# Minibinder replacements at the NADP-binding domain of a plant 6-phosphogluconate dehydrogenase

The target was the NADP-binding domain-containing protein of 6-phosphogluconate dehydrogenase from Mesangiospermae. The minibinder, a small protein of three helices, faced a mixed surface on it.

Target sequence: MASPAPAPPAAAAGTTPPLRIGLAGLTSMGQNLALNIAEKGFPISVYNRTAAKVDATVSRAAKEGALPVLGHRYPRAFVLSLVRPHTVVLLVQAGRAVDATIDALVPYLDARDAIVDSGNEWY

Starting binder sequence: QPSQKEQLLAIAKELLKIMKKYAEETGDKKLQKKYNKFLKKFKEFEEKVKNGDVSDEDLLKFFKKFI

Structure prediction before any mutation:
Amino acid sequence: MASPAPAPPAAAAGTTPPLRIGLAGLTSMGQNLALNIAEKGFPISVYNRTAAKVDATVSRAAKEGALPVLGHRYPRAFVLSLVRPHTVVLLVQAGRAVDATIDALVPYLDARDAIVDSGNEWY
Amino acid sequence: QPSQKEQLLAIAKELLKIMKKYAEETGDKKLQKKYNKFLKKFKEFEEKVKNGDVSDEDLLKFFKKFI
Repeated sequence: MASPAPAPPAAAAGTTPPLRIGLAGLTSMGQNLALNIAEKGFPISVYNRTAAKVDATVSRAAKEGALPVLGHRYPRAFVLSLVRPHTVVLLVQAGRAVDATIDALVPYLDARDAIVDSGNEWY
Repeated sequence: QPSQKEQLLAIAKELLKIMKKYAEETGDKKLQKKYNKFLKKFKEFEEKVKNGDVSDEDLLKFFKKFI
């Protein structure tokens, strides 16, 4: 019997935030956008191939008053933290970086899930 | 390839779709109000970009101030 997908990081029972907006690509613009969305009260998960940028974003979120930002170094945990069906918005430079990010995420997506590239939706 | 302004508008539009979904699925009326306000500001800004009335400075202000 397969286990259900793991819950988001341990939160108090009955307060687990099951739905999150997902943003992959933490350029300075991506970091700022994620933090601004979180400031409005929308929980957001962020992912970047370079873990230092994830750490920087989370650190900024904590300094701004514990904004609802959840950082992910690993694509599986990132995808599984998102609202269903999983939709990932990419803010990554076109070319190899986009391809590499998609390749990292695809194993954890199913047929109803979507990856939205900033310049081309479904390209 | 699309300009930086067009790329940012596309990203904002897609994030708005997800924010709408999240607010609807949680039933959180405060988030619904935040979403509606963001959508209205985005539409106003989108019209200015379409009409060529937006500098790079205005774009950055949109992201800092609007969001």

The target site combines hydrophobic side chains (Met29, Leu33, Ile37, Phe42, Val89) with charged ones (Arg20, Lys40, Asp117) and loops whose backbone is partly exposed. A binder must therefore cover greasy surface without leaving charges or polar groups poorly matched. All structures and all verdicts on binding given here are computed estimates of interface quality, and no experiment stands behind them.

## The third helix, the C-terminus and the first helix

The first mutant carried two replacements. Lys64 to Met changed a third-helix residue that made only slight contact with target Asn36, and Ile67 to Phe changed a C-terminal residue resting on Asn36 and Ile37. Predicted binding was stronger, and this mutant became the parent sequence. Met64 now lay against Met29, Asn32 and Leu33, while Phe67 packed on Leu33 and its backbone hydrogen-bonded to Lys40. The binder's pose also shifted. Uncharged Met probably suited the hydrophobic patch better than Lys, though the pair was not separated here.

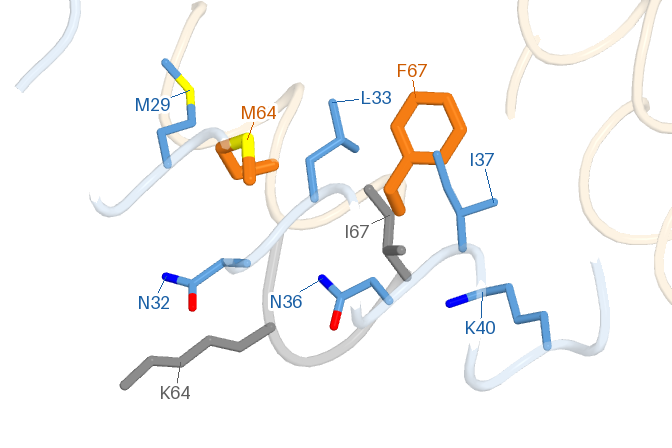
Close-up of Lys64 to Met and Ile67 to Phe, with the old side chains in gray, the new ones in orange and target residues including Met29, Leu33 and Lys40 in blue. Each close-up shows one of several predicted models, with close polar atoms joined by dashes; the text follows the consensus of the predictions, so the two can differ.

The next mutant joined Gln7 to Arg with Leu8 to Trp, both near the start of the first helix. The Gln7 side chain touched Ser118 and hydrogen-bonded to the backbone of Gly119; Leu8 sat on Trp122. The mutant came out ahead in the prediction and became the parent. Arg7 formed a salt bridge with Asp117 and packed on Ser118 and Gly119, while Trp8 covered Met29, Leu91 and Ser118. Opposite charges at Arg7 and Asp117 offer a likely reason, but Trp8 may have contributed as much.

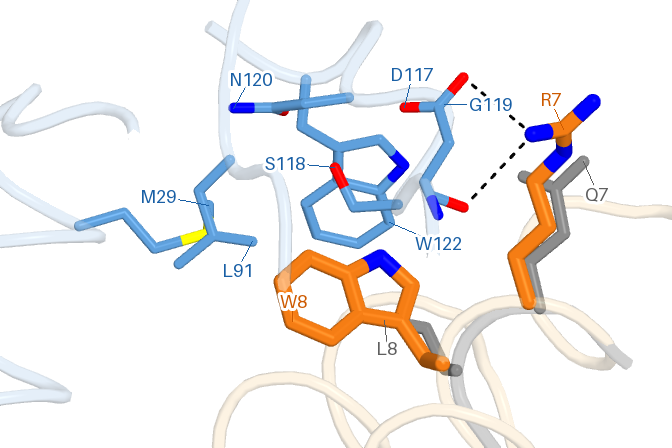
Close-up of Gln7 to Arg and Leu8 to Trp, with target residues including Met29, Leu91, Asp117 and Ser118.

Farther along the first helix, Ile18 to Leu was combined with Lys21 to Glu. Ile18 had packed on Ile21 and Thr87, and Lys21 on Leu19. The modelled interface improved, and the mutant was carried forward. Leu18 kept both contacts and added Arg20; Glu21 packed on Arg20 and formed a salt bridge with it. Placing a negative charge beside Arg20 plausibly helped, although the two replacements were not tested apart.

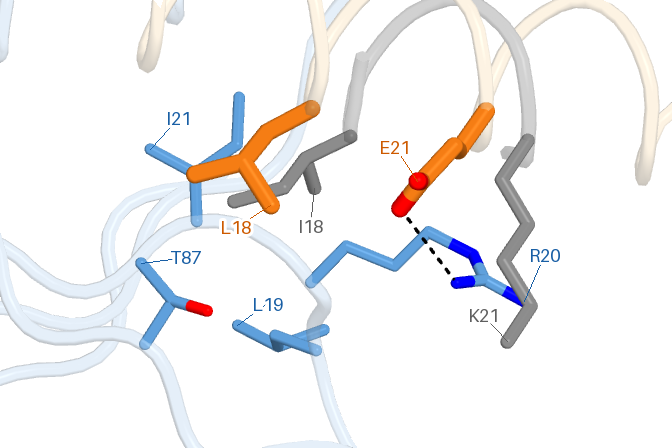
Close-up of Ile18 to Leu and Lys21 to Glu, with target residues Leu19, Arg20, Ile21 and Thr87.

## The second helix and the middle of the first

Lys34 to Thr was a single replacement on the second helix. The Lys34 side chain packed on target Lys40 and hydrogen-bonded to its backbone. The mutant scored above the parent sequence and replaced it. Thr34 packed on Phe42 instead, and binder Leu60 gained contact with Met29. Removing one of two neighbouring positive charges may have outweighed the lost hydrogen bond.

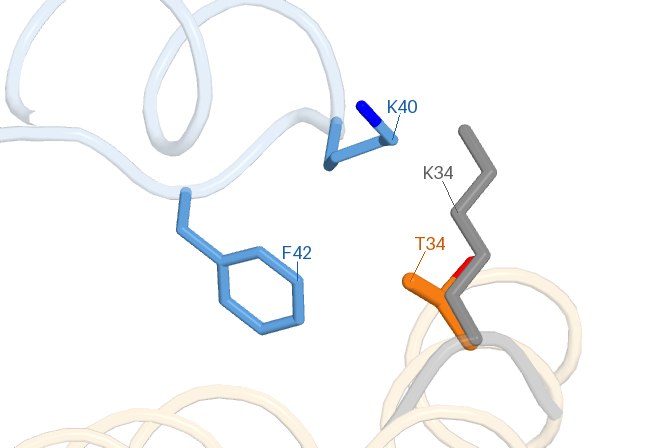
Close-up of Lys34 to Thr, with target residues Lys40 and Phe42.

Leu60 to Trp, also made alone, enlarged a third-helix side chain that packed on Met29. Predicted binding was weaker, so the parent sequence stood. Trp60 still packed on Met29, so the contacts do not explain the loss; the added bulk may have fitted poorly.

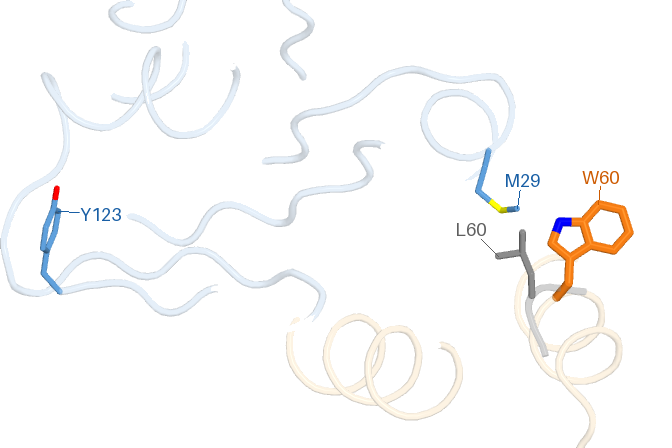
Close-up of Leu60 to Trp, with target residues Met29 and Tyr123.

Two first-helix positions changed together in Leu15 to Gln and Tyr22 to Trp. Leu15 packed on Ile37 and Val89, and Tyr22 on Phe42 and Pro43. The mutant fell far behind in the prediction and was dropped. The model no longer settled on a dependable placement of the binder, leaving no new contacts to interpret. Polar Gln amid hydrophobic residues could have contributed, but the share of each replacement is unknown.

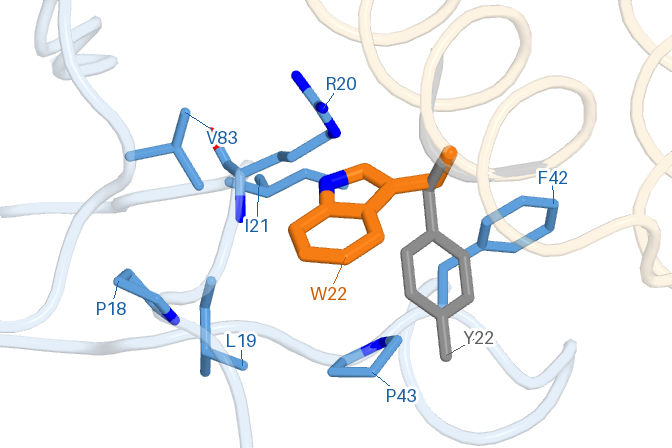
Close-up of Tyr22 to Trp, with the mutant laid onto the earlier design's pose and target residues including Arg20, Phe42 and Pro43.

Another mutant combined Glu14 to Asp, Leu18 to Tyr and Glu21 to Asp. Glu14 packed on Thr87 and Val116; Leu18 on Arg20, Ile21 and Thr87; Glu21 packed on Arg20 and held a salt bridge with it. The modelled interface deteriorated, and the parent was retained. Asp14 made only light contact with Ile21, Thr87 and Val116. Tyr18 packed on Leu19 and Ile21, its side chain hydrogen-bonding to the backbone of Pro43. Asp21 kept the salt bridge but not the packing. Elsewhere, Leu15 lost Val89 and Met64 lost Leu33. The shorter reach of Asp may explain part of the decline.

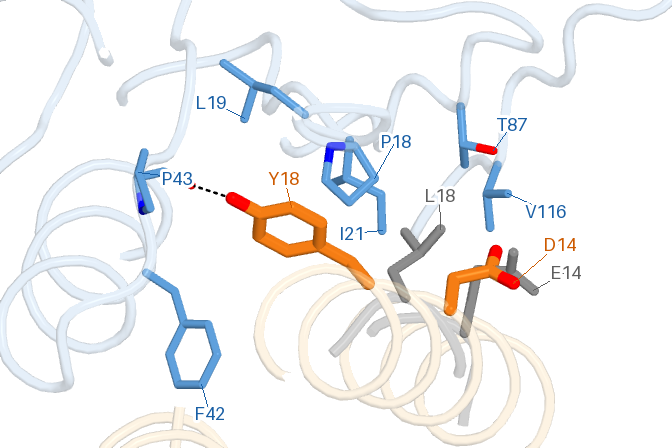
Close-up of Leu18 to Tyr and Glu14 to Asp, with target residues including Ile21, Pro43, Thr87 and Val116.

## Position 64, and the surface around Arg20 and Lys40

Met64 to Asn tested the third helix on its own. Met64 packed on Met29, Asn32 and Leu33. The mutant scored below the parent sequence, which stayed in place. Asn64 only skimmed Met29, Asn32 and Asn36, and binder Trp8 lost Ser118, despite new Phe67 contacts with Asn36 and Ile37. A shorter, polar side chain was probably a poorer match for Met29 and Leu33.

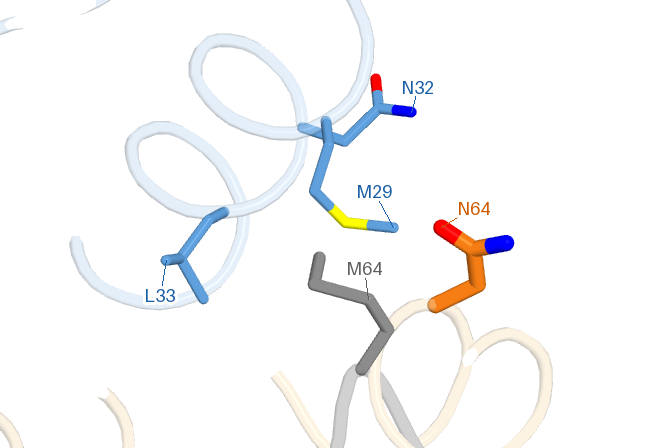
Close-up of Met64 to Asn, with target residues Met29, Asn32 and Leu33.

Met64 to Lys restored the starting residue at that position, giving up the same three contacts. Predicted binding was again weaker, and the parent was unchanged. Lys64 made only a passing contact with Asn36, while Leu59 and Leu60 gained Trp122. This single replacement supports a contribution from Met64 itself, probably because Lys brings a charge to a largely hydrophobic patch.

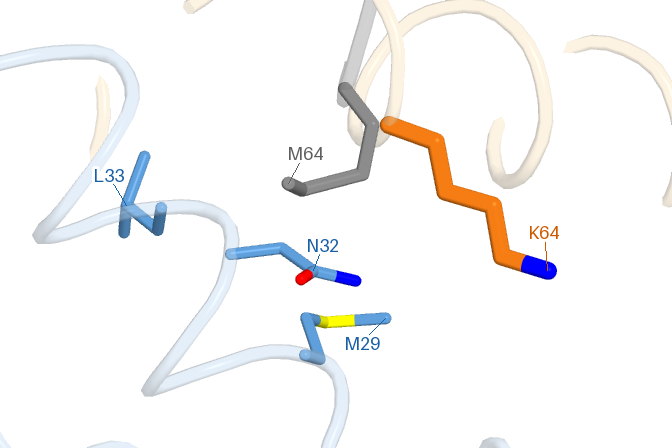
Close-up of Met64 to Lys, with target residues Met29, Asn32 and Leu33.

Three replacements were then made together: Glu25 to Arg, Phe38 to Tyr and Leu60 to Phe. Glu25, late in the first helix, formed a salt bridge with Arg20; Phe38, on the second helix, packed on Lys40; Leu60 packed on Met29. The mutant came out behind in the prediction and was not carried forward. Arg25 packed on Leu19 and Val83, and its side chain hydrogen-bonded to the backbone of Arg84. Tyr38 and Phe60 kept the old contacts, but Trp8 lost Met29, Leu91 and Ser118. Replacing an attraction to Arg20 with like charge is a plausible cause, though not an isolated one.

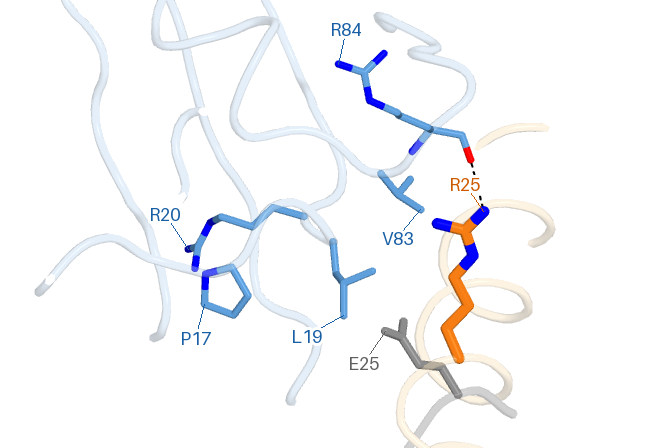
Close-up of Glu25 to Arg, with target residues including Leu19, Arg20, Val83 and Arg84.

Met19 to Trp and Phe38 to Trp enlarged two side chains near Phe42 and Lys40, which they respectively contacted. The modelled interface was worse, leaving the parent as it was. Trp19 touched Ile37, Lys40 and Phe42, and Trp38 still packed on Lys40. Phe67 even gained backbone hydrogen bonds to Asn36 and Lys40, while Leu15 exchanged Val89 for Ile21. These contacts do not account for the result; crowding is only a possibility.

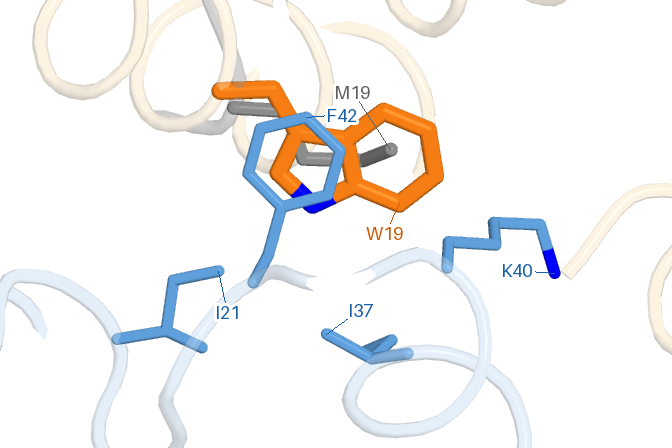
Close-up of Met19 to Trp, with target residues Ile21, Ile37, Lys40 and Phe42.

## Positions 15 and 17, with changes away from the contact surface

One mutant brought together Leu15 to Ile, Gly52 to Pro and Leu60 to Ile. Leu15 packed on Ile37 and Val89, Gly52 lay in a loop without steady target contact, and Leu60 packed on Met29. Predicted binding was stronger, and the mutant became the parent sequence. Ile15 retained only Ile37, Pro52 still made no steady contact, and Ile60 reached both Met29 and Trp122. Phe67 gained a backbone hydrogen bond to Lys40. Proline may have stiffened the loop, but no single replacement can be credited.

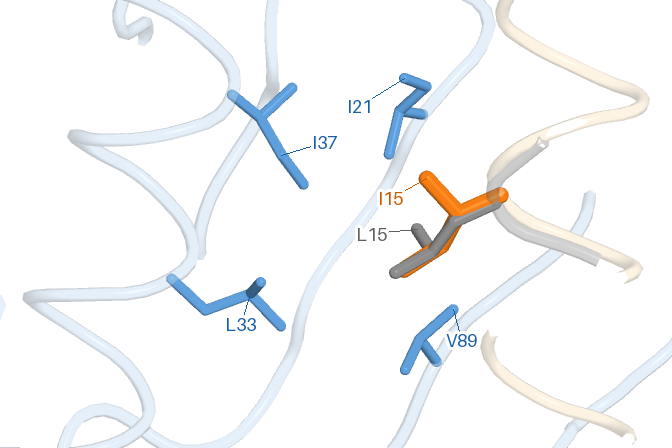
Close-up of Leu15 to Ile, with target residues Ile21, Leu33, Ile37 and Val89.

Lys5 to Ala and Lys17 to Arg altered two first-helix residues that had no steady target contact. The mutant scored above its parent and took its place. Ala5 remained without contact, whereas Arg17 hydrogen-bonded to Thr87. Phe63 gained Met29, and Glu14 lost Thr87. The new polar contact from Arg17 is a likely contributor, with the effect of Ala5 unresolved.

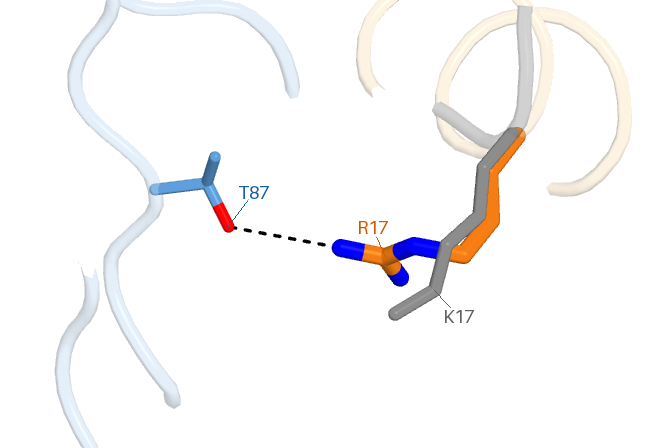
Close-up of Lys17 to Arg, with target residue Thr87.

## The two ends of the first helix and the Phe42 contact

Gln4 to Leu, Leu31 to Asn and Asp56 to Ala were tested together. The Gln4 side chain hydrogen-bonded to the backbone of Ser118 and Gly119; Leu31, on the second helix, packed on Gly41 and Phe42; Asp56 had no steady contact. Predicted binding weakened, and the parent was kept. Leu4 scarcely met Ser118 and Gly119. The Asn31 side chain hydrogen-bonded to the Gly41 backbone and still packed on Phe42, while Ala56 stayed free of contact. Arg7 lost its salt bridge with Asp117, and Phe63 lost Met29. Leu cannot replace the side-chain hydrogen bonds of Gln, which may explain part of the loss.

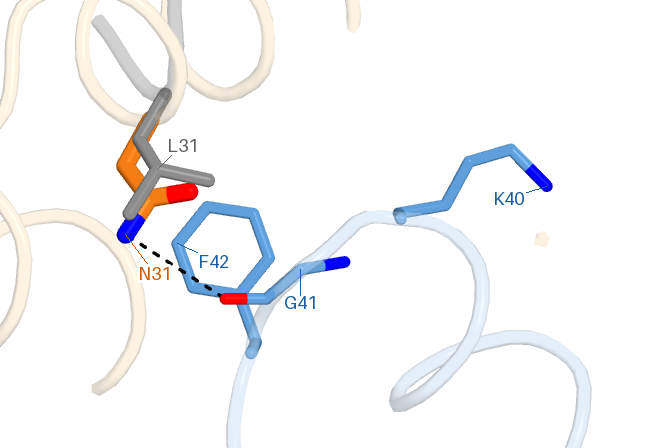
Close-up of Leu31 to Asn, with target residues Lys40, Gly41 and Phe42.

Glu25 to Asp, Leu31 to Met and Met64 to Thr formed another combination. The old residues respectively held the Arg20 salt bridge, packed on Gly41 and Phe42, and covered Met29, Asn32 and Leu33. The mutant scored far below the parent sequence, which remained. Asp25 and Met31 preserved their contacts, but Thr64 kept only Met29. Gln4 lost its hydrogen bond to Gly119, and Ile60 lost Met29. The smaller Thr side chain probably covered less surface, though this hardly explains so large a drop.

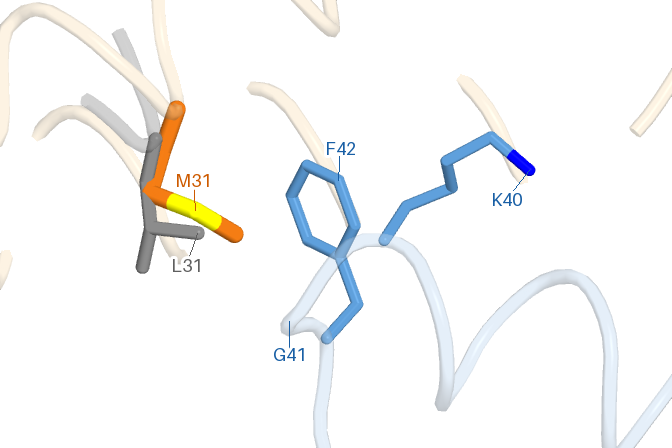
Close-up of Leu31 to Met, with target residues Lys40, Gly41 and Phe42.

Gln4 to Ile was paired with Leu18 to Ser. Gln4 made its side-chain hydrogen bonds to the Ser118 and Gly119 backbone, and Leu18 packed on Arg20, Ile21 and Thr87. The modelled interface deteriorated, and the parent stood. Ile4 packed on Gly119. Ser18 touched Arg20 and Ile21, with a side-chain hydrogen bond to the Arg20 backbone, but lost Thr87. Arg7 and Trp8 gained hydrogen bonds to the backbone of Asp117 and Ser118, respectively, while Ile60 and Phe63 both lost Met29. The small Ser side chain may have left hydrophobic surface less well covered.

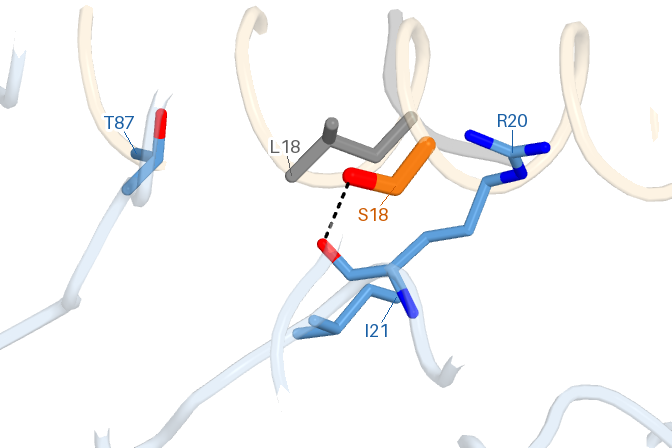
Close-up of Leu18 to Ser, with target residues Arg20, Ile21 and Thr87.

Leu18 to Phe and Phe67 to Met changed two hydrophobic residues: Leu18 with the contacts just described, and Phe67 packed on Leu33. The mutant came out far behind in the prediction and was rejected. Phe18 reached Arg20, Ile21, Ile37 and Phe42 but not Thr87. Met67 packed on Leu33 and Ile37, with backbone hydrogen bonds to Asn36 and Lys40. However, Met19 lost Ile37, Phe38 lost Lys40 and Phe63 lost Met29. The larger Phe18 may have displaced its neighbours, but the pair leaves this uncertain.

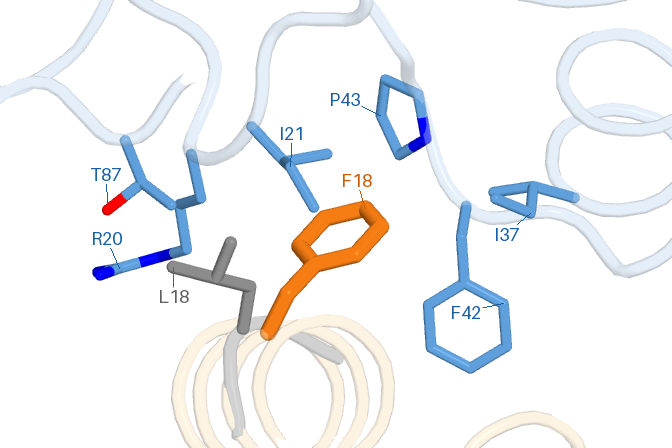
Close-up of Leu18 to Phe, with target residues including Arg20, Ile21, Ile37 and Phe42.

## The complete interface

The best design overall was the mutant that introduced Ala5 and Arg17. Its predicted binding was far stronger than that of the starting design, and its modelled interface was confident.

Final binder sequence: QPSQAERWLAIAKEILRLMKEYAEETGDKKLQKTYNKFLKKFKEFEEKVKNPDVSDEDLIKFFMKFF

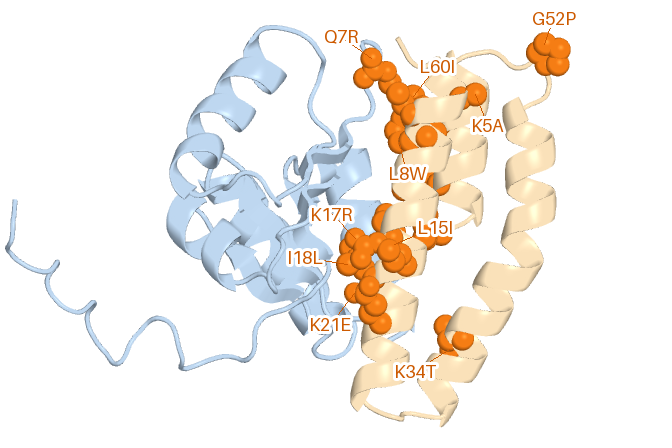
The whole final complex, with the target in pale blue, the binder in pale orange and the side chains that differ from the start as orange spheres.

## What this target wants from a binder

The predictions favor a hydrophobic centre bordered by matched polar and charged contacts. Position 64 gives the clearest lesson: Met covering Met29, Asn32 and Leu33 outranked Asn and Lys in single replacements, and Thr appeared in a losing combination. Leu18 is favored over Tyr, Ser and Phe, though each came with other changes. At position 15, Leu and Ile both served, while Gln occurred in a mutant that fared very badly.

Near Arg20, the predictions favor Glu at positions 21 and 25; the Asp and Arg alternatives tried there lost only in combinations. Arg7 facing Asp117 and Gln4 reaching the Ser118 and Gly119 backbone are also favored, with similar caution. Beside Lys40, Thr34 outranked Lys in a single replacement.

Bulk needs restraint. Trp60 lost on its own, and Trp at positions 19 and 38 lost as a pair. Yet Trp8 and Phe67 belonged to favored designs, so large aromatic residues are best judged position by position. A longer list of contacts did not guarantee a better prediction.